The target is 6-carboxy-5,6,7,8-tetrahydropterin synthase from an Armatimonadota bacterium.

Target sequence: MYEIAIEDTFDAAHCLRDYEGSCSNLHGHTYRVRAAFRFRSLADSGLAFDFKKAKDLLKSILDHLDHKYINELSEFSIQNPSAENIARHIFDRIKDQVEQVYSVSVWETPTSCATYFEED

Starting minibinder: RRHLMPGGGEYDPEYPLVITIIDENGKRYEFRVGDDNLTAEELVELMKEADEEAKRIKEEENQ

A model of the two together, with the target as the first chain:
């Protein structure tokens, strides 16, 4: 099994809403993001995978989040912008164009990581 | 010149690509790559180099 991962960062602020929709604390992070793509063979990695497309797509997705208050973005108007939900959002955006995506990992701190993945 | 660097480690903007070889036991061998403007052929060659290096590391661990 082979995996190729691309990493990038973005800077943003968020808060997590309680059950009444209230935020008490705004948090700023430099988010580290890893998008991982899996292949069964080396030939598949070269024939089916467009690395430049995947890299440019990730950058485009993160530029949309960068220097934002994430709660104000339409995709986080209802769901909280937790690391897990951010990871899923990024994953879904990649999956629409690059079928090989296996996982997205999001770090809010160097030691705090949430990963969203799908098999199949 | 392209370099494979062992370990996943901390984020490094000069080495944003991570190649991982996953063996039959699920053990991961991670390598960072110092150039992210790769053609498909260059990527395959780096994957081959990583595969060979993972085998070498696995052999050293068994000594």
């Amino acid at each position: 099994m082979y995996e190729i991962a691309i990493e990038d960062t973005f800077d943003a602020a968020h808060c997590l809403r309680d059950y009444e929709g209230s935020c008490s604390n705004l948090h700023g992070h430099t988010y580290r993001v890893r998008a991982a793509f899996r292949f069964r063979s080396l030939a598949d990695s070269g024939l089916a995978f467009d690395f430049k497309k995947a890299k440019d797509l990730l950058k485009s997705i993160l530029d949309h989040l960068d220097h934002k208050y994430i709660n104000e973005l339409s995709e986080f108007s209802i769901q909280n912008p937790s690391a897990e939900n951010i990871a899923r959002h990024i994953f879904d955006r990649i999956k629409d164009q690059v079928e090989q995506v296996y996982s997205v990992s999001v770090w809010e701190t160097p030691t705090s990581c949430a990963t969203y993945f799908e098999e199949d | 010149r392209r370099h494979l660097m062992p370990g996943g480690g901390e984020y490094d903007p000069e080495y944003p690509l991570v190649i991982t070889i996953i063996d039959e036991n699920g053990k991961r061998y991670e390598f960072r790559v110092g150039d992210d403007n790769l053609t498909a052929e260059e990527l395959v060659e780096l994957m081959k180099e990583a595969d060979e290096e993972a085998k070498r590391i696995k052999e050293e661990e068994n000594q």

Every structure and outcome here is computed, so each verdict reflects a model's prediction rather than a measurement at the bench.

What happens when the binder's threonine 20 is mutated to tyrosine? Thr20 sits in the first strand and pairs, backbone to backbone, with the target's Glu3.

Result: The variant ranks worse, so the starting design remains the baseline. Tyr20 keeps the pairing, packs against Glu3 and hydrogen bonds to the target's Arg34, but the binder's Glu30 loses its salt bridge to that arginine. The ring may disturb the charged side chains around it.

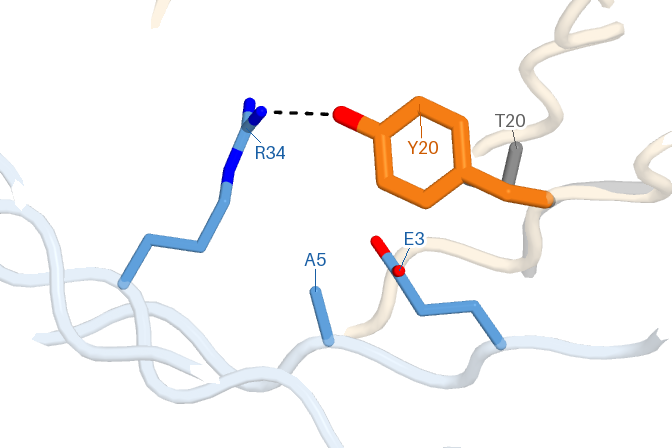
Threonine 20 to tyrosine near the target's Glu3, Ala5 and Arg34, with the old side chain gray, the new one orange and target residues blue. These views use one predicted model apiece and draw its polar contacts as dashes; the text counts only contacts that most of the models share.

What about tyrosine 11 to lysine together with valine 18 to alanine? From a loop, Tyr11 rests on the target's Glu7, Asp8, Thr9 and Arg32, while Val18 in the first strand pairs with the backbone of the target's Ala5.

Result: This pair underperforms in silico, and the model cannot place the binder with confidence. Losing a broad aromatic surface could be responsible, as could alanine's weaker preference for strands.

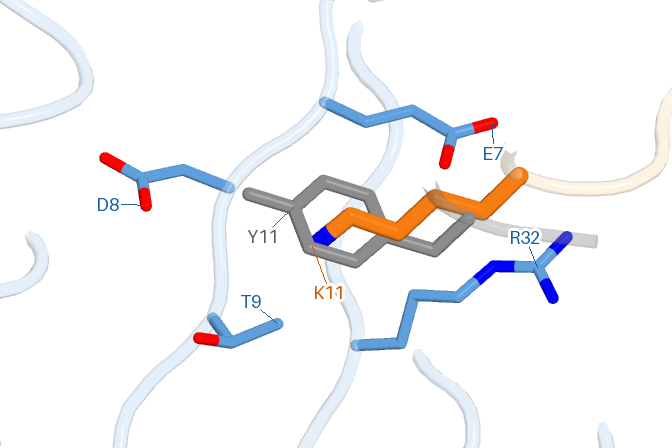
Tyrosine 11 to lysine, with the target's Glu7, Asp8, Thr9 and Arg32.

Does it matter if glutamate 10 becomes aspartate? This loop residue only grazes the target's Arg32.

Result: The ranking is essentially unchanged, and the baseline stays. Asp10 keeps the charge and the glancing contact, so side-chain length seems to matter little here.

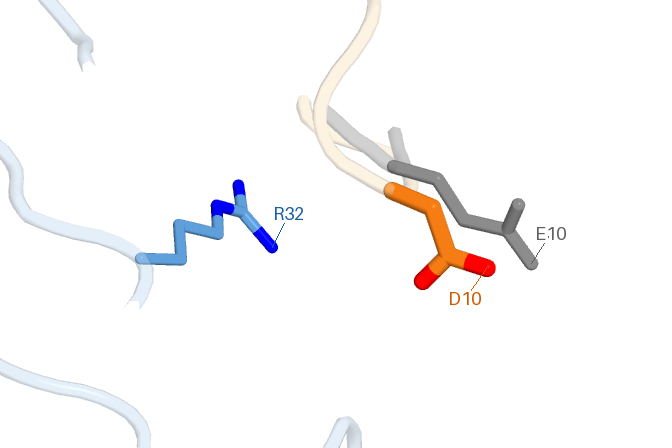
Glutamate 10 to aspartate beside the target's Arg32.

How does the first strand respond to mutating leucine 17 to isoleucine? Leu17 packs against the target's Phe51.

Result: The mutation is predicted to strengthen binding and enters the baseline. Ile17 touches the same phenylalanine, so the contacts alone do not explain the gain. Isoleucine branches close to the backbone and favors strands, which may steady the segment that pairs with the target.

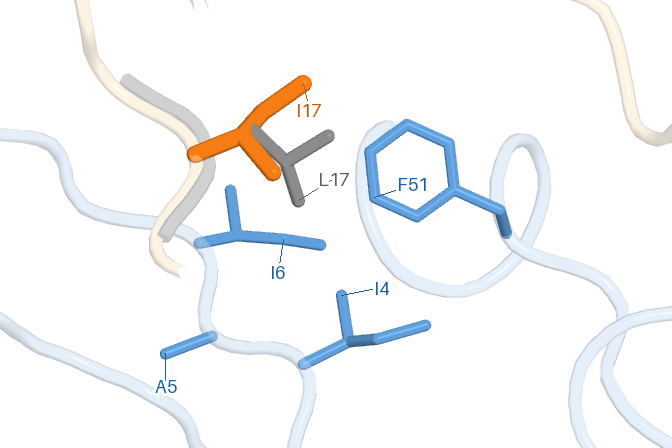
Leucine 17 to isoleucine, with the target's Ile4, Ala5, Ile6 and Phe51.

What comes of glycine 34 to proline plus aspartate 51 to glutamate? The binder's Gly34 lies in a loop without lasting target contact, and its helical Asp51 leans on the target's Tyr2.

Result: The variant ranks about level with the baseline and is not kept. Pro34 still makes no steady contact, while Glu51 adds a hydrogen bond to Tyr2. An exposed hydrogen bond competes with water, which may be why no benefit shows.

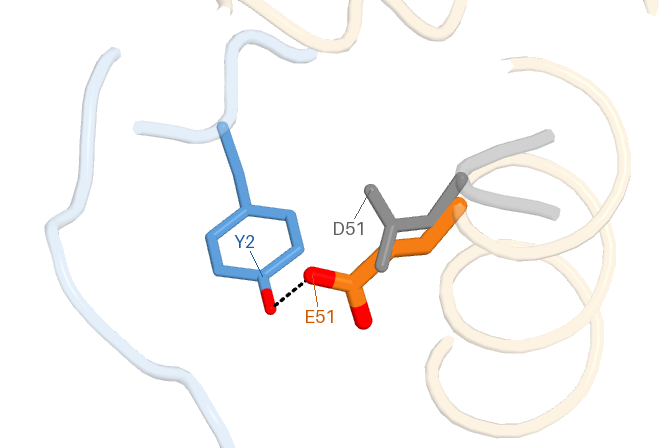
Aspartate 51 to glutamate next to the target's Tyr2.

How does threonine 20 to tyrosine fare alongside aspartate 36 to glutamate? In this baseline, Thr20 both pairs with and packs on the target's Glu3, and the loop residue Asp36 has no regular partner on the target.

Result: By the model, this variant is less likely to bind. Tyr20 again reaches the target's Arg34, and Glu36 makes a backbone hydrogen bond with the target's Lys55. Tyrosine is the likelier culprit, since it also ranked worse alone.

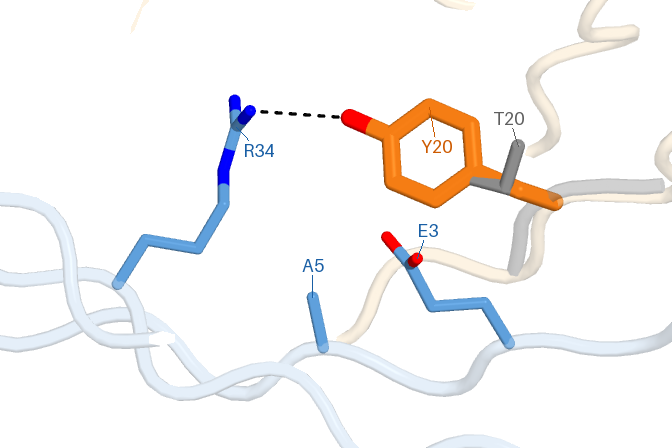
Threonine 20 to tyrosine, with the target's Glu3, Ala5 and Arg34.

What does a smaller ring do, with threonine 20 mutated to histidine? The threonine's partner is still the target's Glu3.

Result: Histidine is predicted to impair binding. It keeps the pairing and packing and adds a hydrogen bond to Glu3, while the binder's Gly9 loses its backbone bond to the target's Arg32. Both rings may suit this strand position less than compact, branched threonine does.

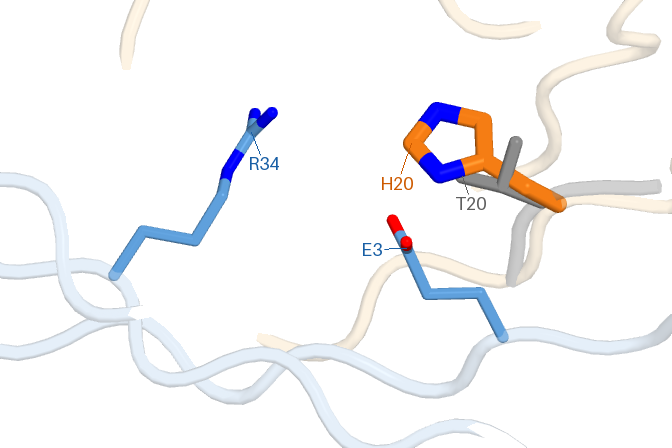
Threonine 20 to histidine near the target's Glu3 and Arg34.

What if proline 16 becomes phenylalanine and asparagine 37 becomes tyrosine? Both are loop residues: Pro16 shares a backbone hydrogen bond with the target's Glu7, and Asn37 just brushes the target's Lys55.

Result: The baseline outperforms this variant in silico. Phe16 keeps the backbone bond and packs on the target's Ile6, Glu7 and Lys55, and Tyr37 meets the target's Lys52. However, the binder's Leu43 loses contact with the target's Phe51. That loss, or the loss of proline's rigidity, may outweigh the added surface.

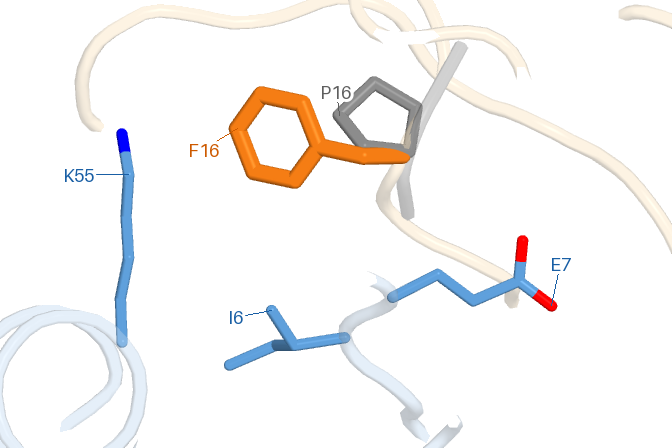
Proline 16 to phenylalanine, with the target's Ile6, Glu7 and Lys55.

What follows from tyrosine 11 to aspartate with proline 16 to glutamine? Tyr11 covers the target's Glu7, Asp8, Thr9 and Arg32, and Pro16 bonds to the backbone of that same Glu7.

Result: The variant ranks far worse. The binder shifts, Asp11 has no stable contact, and Gln16 only skims the target. Gly9's hydrogen bond goes too, as does the salt bridge from the binder's Arg32 to the target's Glu7. Aspartate lacks the ring and may be repelled by the acidic patch, though its effect cannot be separated from glutamine's.

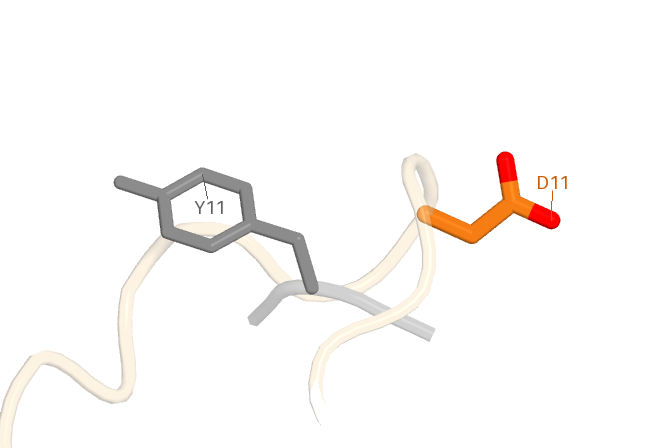
Tyrosine 11 to aspartate, with the old binder laid onto the new pose and no target residue close enough to draw.

What is the effect of valine 18 to isoleucine and alanine 40 to asparagine? Val18 pairs with the backbone of the target's Ala5, and Ala40, in the helix, lightly touches the target's Gly46.

Result: The model finds this variant more likely to bind, and both mutations are carried forward. Ile18 keeps the pairing and packs on the target's Ala5, Glu7 and Arg34. Asn40 hydrogen bonds to the target's Asp50 and the backbone of Phe51 and Lys52, and also packs on Phe51. Either the fuller strand packing or the amide's fit to the backbone could account for the gain.

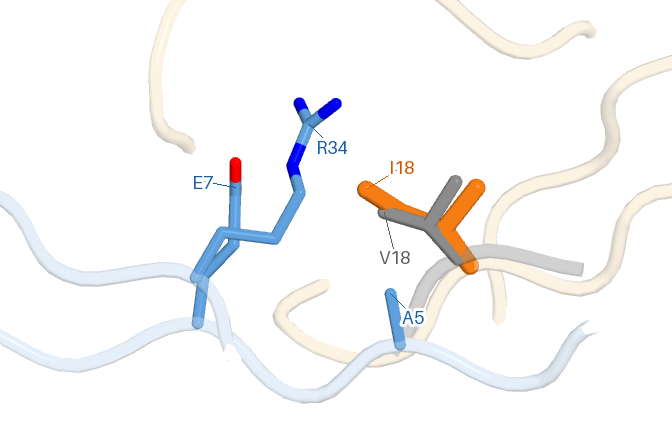
Valine 18 to isoleucine, with the target's Ala5, Glu7 and Arg34.

And isoleucine 22 to phenylalanine? Ile22, in the first strand, pairs with and packs against the target's Met1.

Result: Predicted binding improves, and Phe22 joins the baseline. It retains both interactions and extends to the target's Tyr2. The broad ring probably covers more of the start of the target chain.

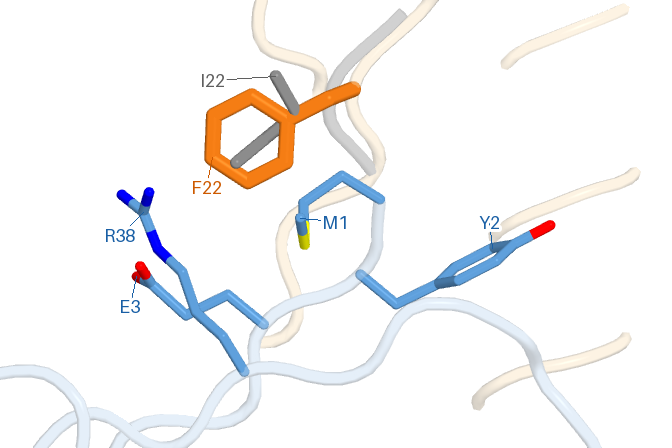
Isoleucine 22 to phenylalanine, with the target's Met1, Tyr2, Glu3 and Arg38.

Do histidine 3 to glutamate and asparagine 37 to glycine make a difference? Neither loop residue consistently touches the target in this baseline.

Result: The variant ranks much the same, and the baseline stands. The replacements also make no lasting contact, which fits the neutral outcome, although the binder's Ile17 now reaches the target's Ile6.

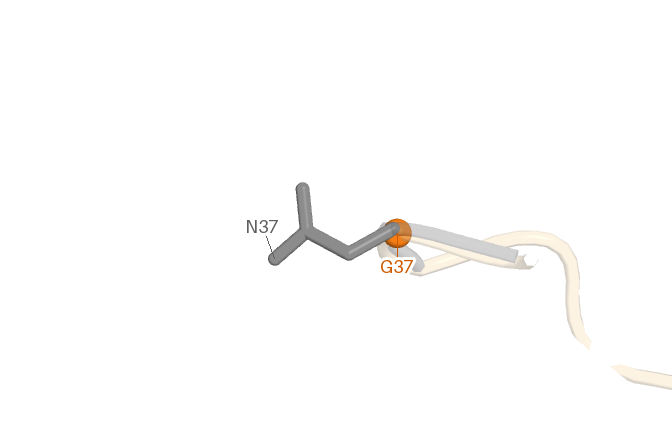
Asparagine 37 to glycine, with no target residue near enough to draw.

What about glycine 7 to asparagine with glutamate 53 to lysine? Gly7 is in a loop and Glu53 in the helix, and neither has steady target contact.

Result: This variant outperforms the baseline in silico and replaces it. Neither new residue holds on to the target, but the binder's Gly9 regains its backbone hydrogen bond to the target's Arg32. An indirect effect on loop shape or charge balance is plausible, though the contacts do not show which mutation matters.

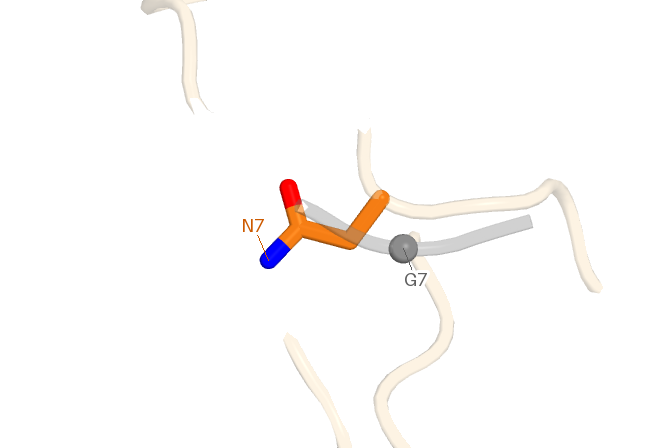
Glycine 7 to asparagine, with no target residue within drawing range.

What happens with isoleucine 17 to leucine and threonine 20 to isoleucine? Ile17 packs on the target's Phe51, and Thr20 pairs with the target's Glu3.

Result: The pair is predicted to weaken binding greatly. Leu17 still meets Phe51, and Ile20 keeps the pairing while packing on the target's Glu3 and Ile4. Elsewhere, the binder's Asp36 takes over from Asp35 in bridging to the target's Lys55, and Asn40 loses its bond to the target's Asp50. This variant alone cannot tell us which mutation is responsible.

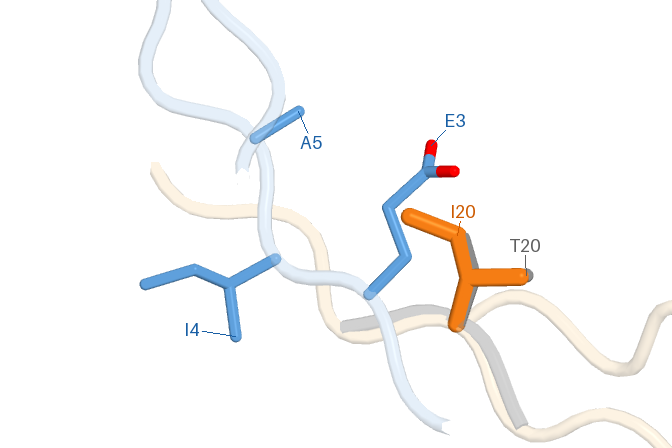
Threonine 20 to isoleucine near the target's Glu3, Ile4 and Ala5.

What does isoleucine 17 to leucine do by itself? The residue being replaced again rests against the target's Phe51.

Result: The single mutant also ranks far worse. Leu17 keeps that contact, but the same Asp35 and Asn40 interactions disappear. Leucine is therefore enough to produce a large drop, leaving the effect of Ile20 uncertain. The shape of residue 17 may help position the nearby loop and helix.

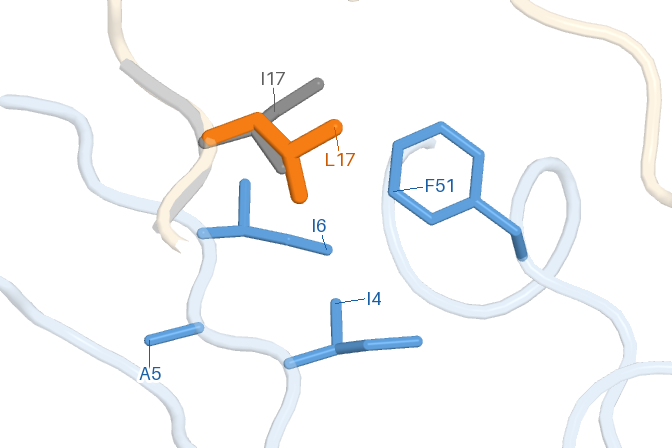
Isoleucine 17 to leucine, with the target's Ile4, Ala5, Ile6 and Phe51.

How do glycine 9 to glutamine and isoleucine 21 to methionine fare? Gly9's backbone bonds to the target's Arg32, and Ile21 in the first strand packs on the target's Tyr2.

Result: The variant is less likely to bind, by the model, and is set aside. Both interactions persist, so the contacts offer no explanation. The loop may need glycine's flexibility, or the strand may prefer isoleucine's branching.

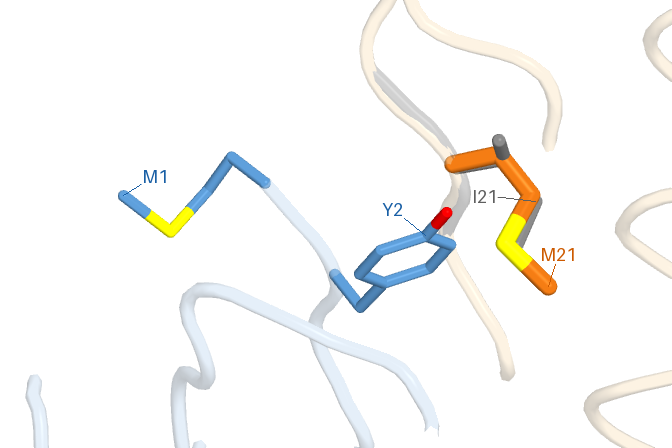
Isoleucine 21 to methionine beside the target's Met1 and Tyr2.

The best design is the baseline carrying Asn7, Ile17, Ile18, Phe22, Asn40 and Lys53. It ranks far better than the start, and its predicted interface is confident.

Final sequence: RRHLMPNGGEYDPEYPIIITIFDENGKRYEFRVGDDNLTNEELVELMKEADEKAKRIKEEENQ

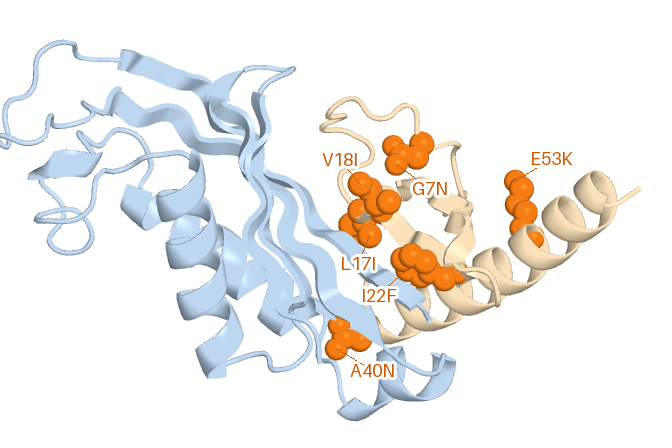
The final complex, with the target pale blue, the binder pale orange and side chains that differ from the start as orange spheres.

For this target, the predictions favor a binder strand whose residues 16, 18, 20 and 22 pair with the backbone of the target's Glu7, Ala5, Glu3 and Met1. The clearest side-chain preferences are isoleucine at 17 against the target's Phe51, compact threonine at 20 and aromatic phenylalanine at 22. Ile18 and Asn40 are favored as a pair, supplying strand packing and hydrogen bonds around the target's Asp50 to Lys52. Asn7 and Lys53 are also favored together, for less evident reasons.

Around that strand, the modelled binder uses Leu38, Leu43 and Met47 to cover the target's hydrophobic Tyr2, Ile4, Leu42 and Phe51. Its Arg28, Arg32 and Asp35 form salt bridges with the target's Glu3, Glu7 and Lys55, respectively. Gly9, Tyr11, Pro16 and Ile21 look worth keeping, though each was changed only alongside another mutation. The predictions argue against leucine at 17, tyrosine or histidine at 20, and assuming that extra contacts make a better design.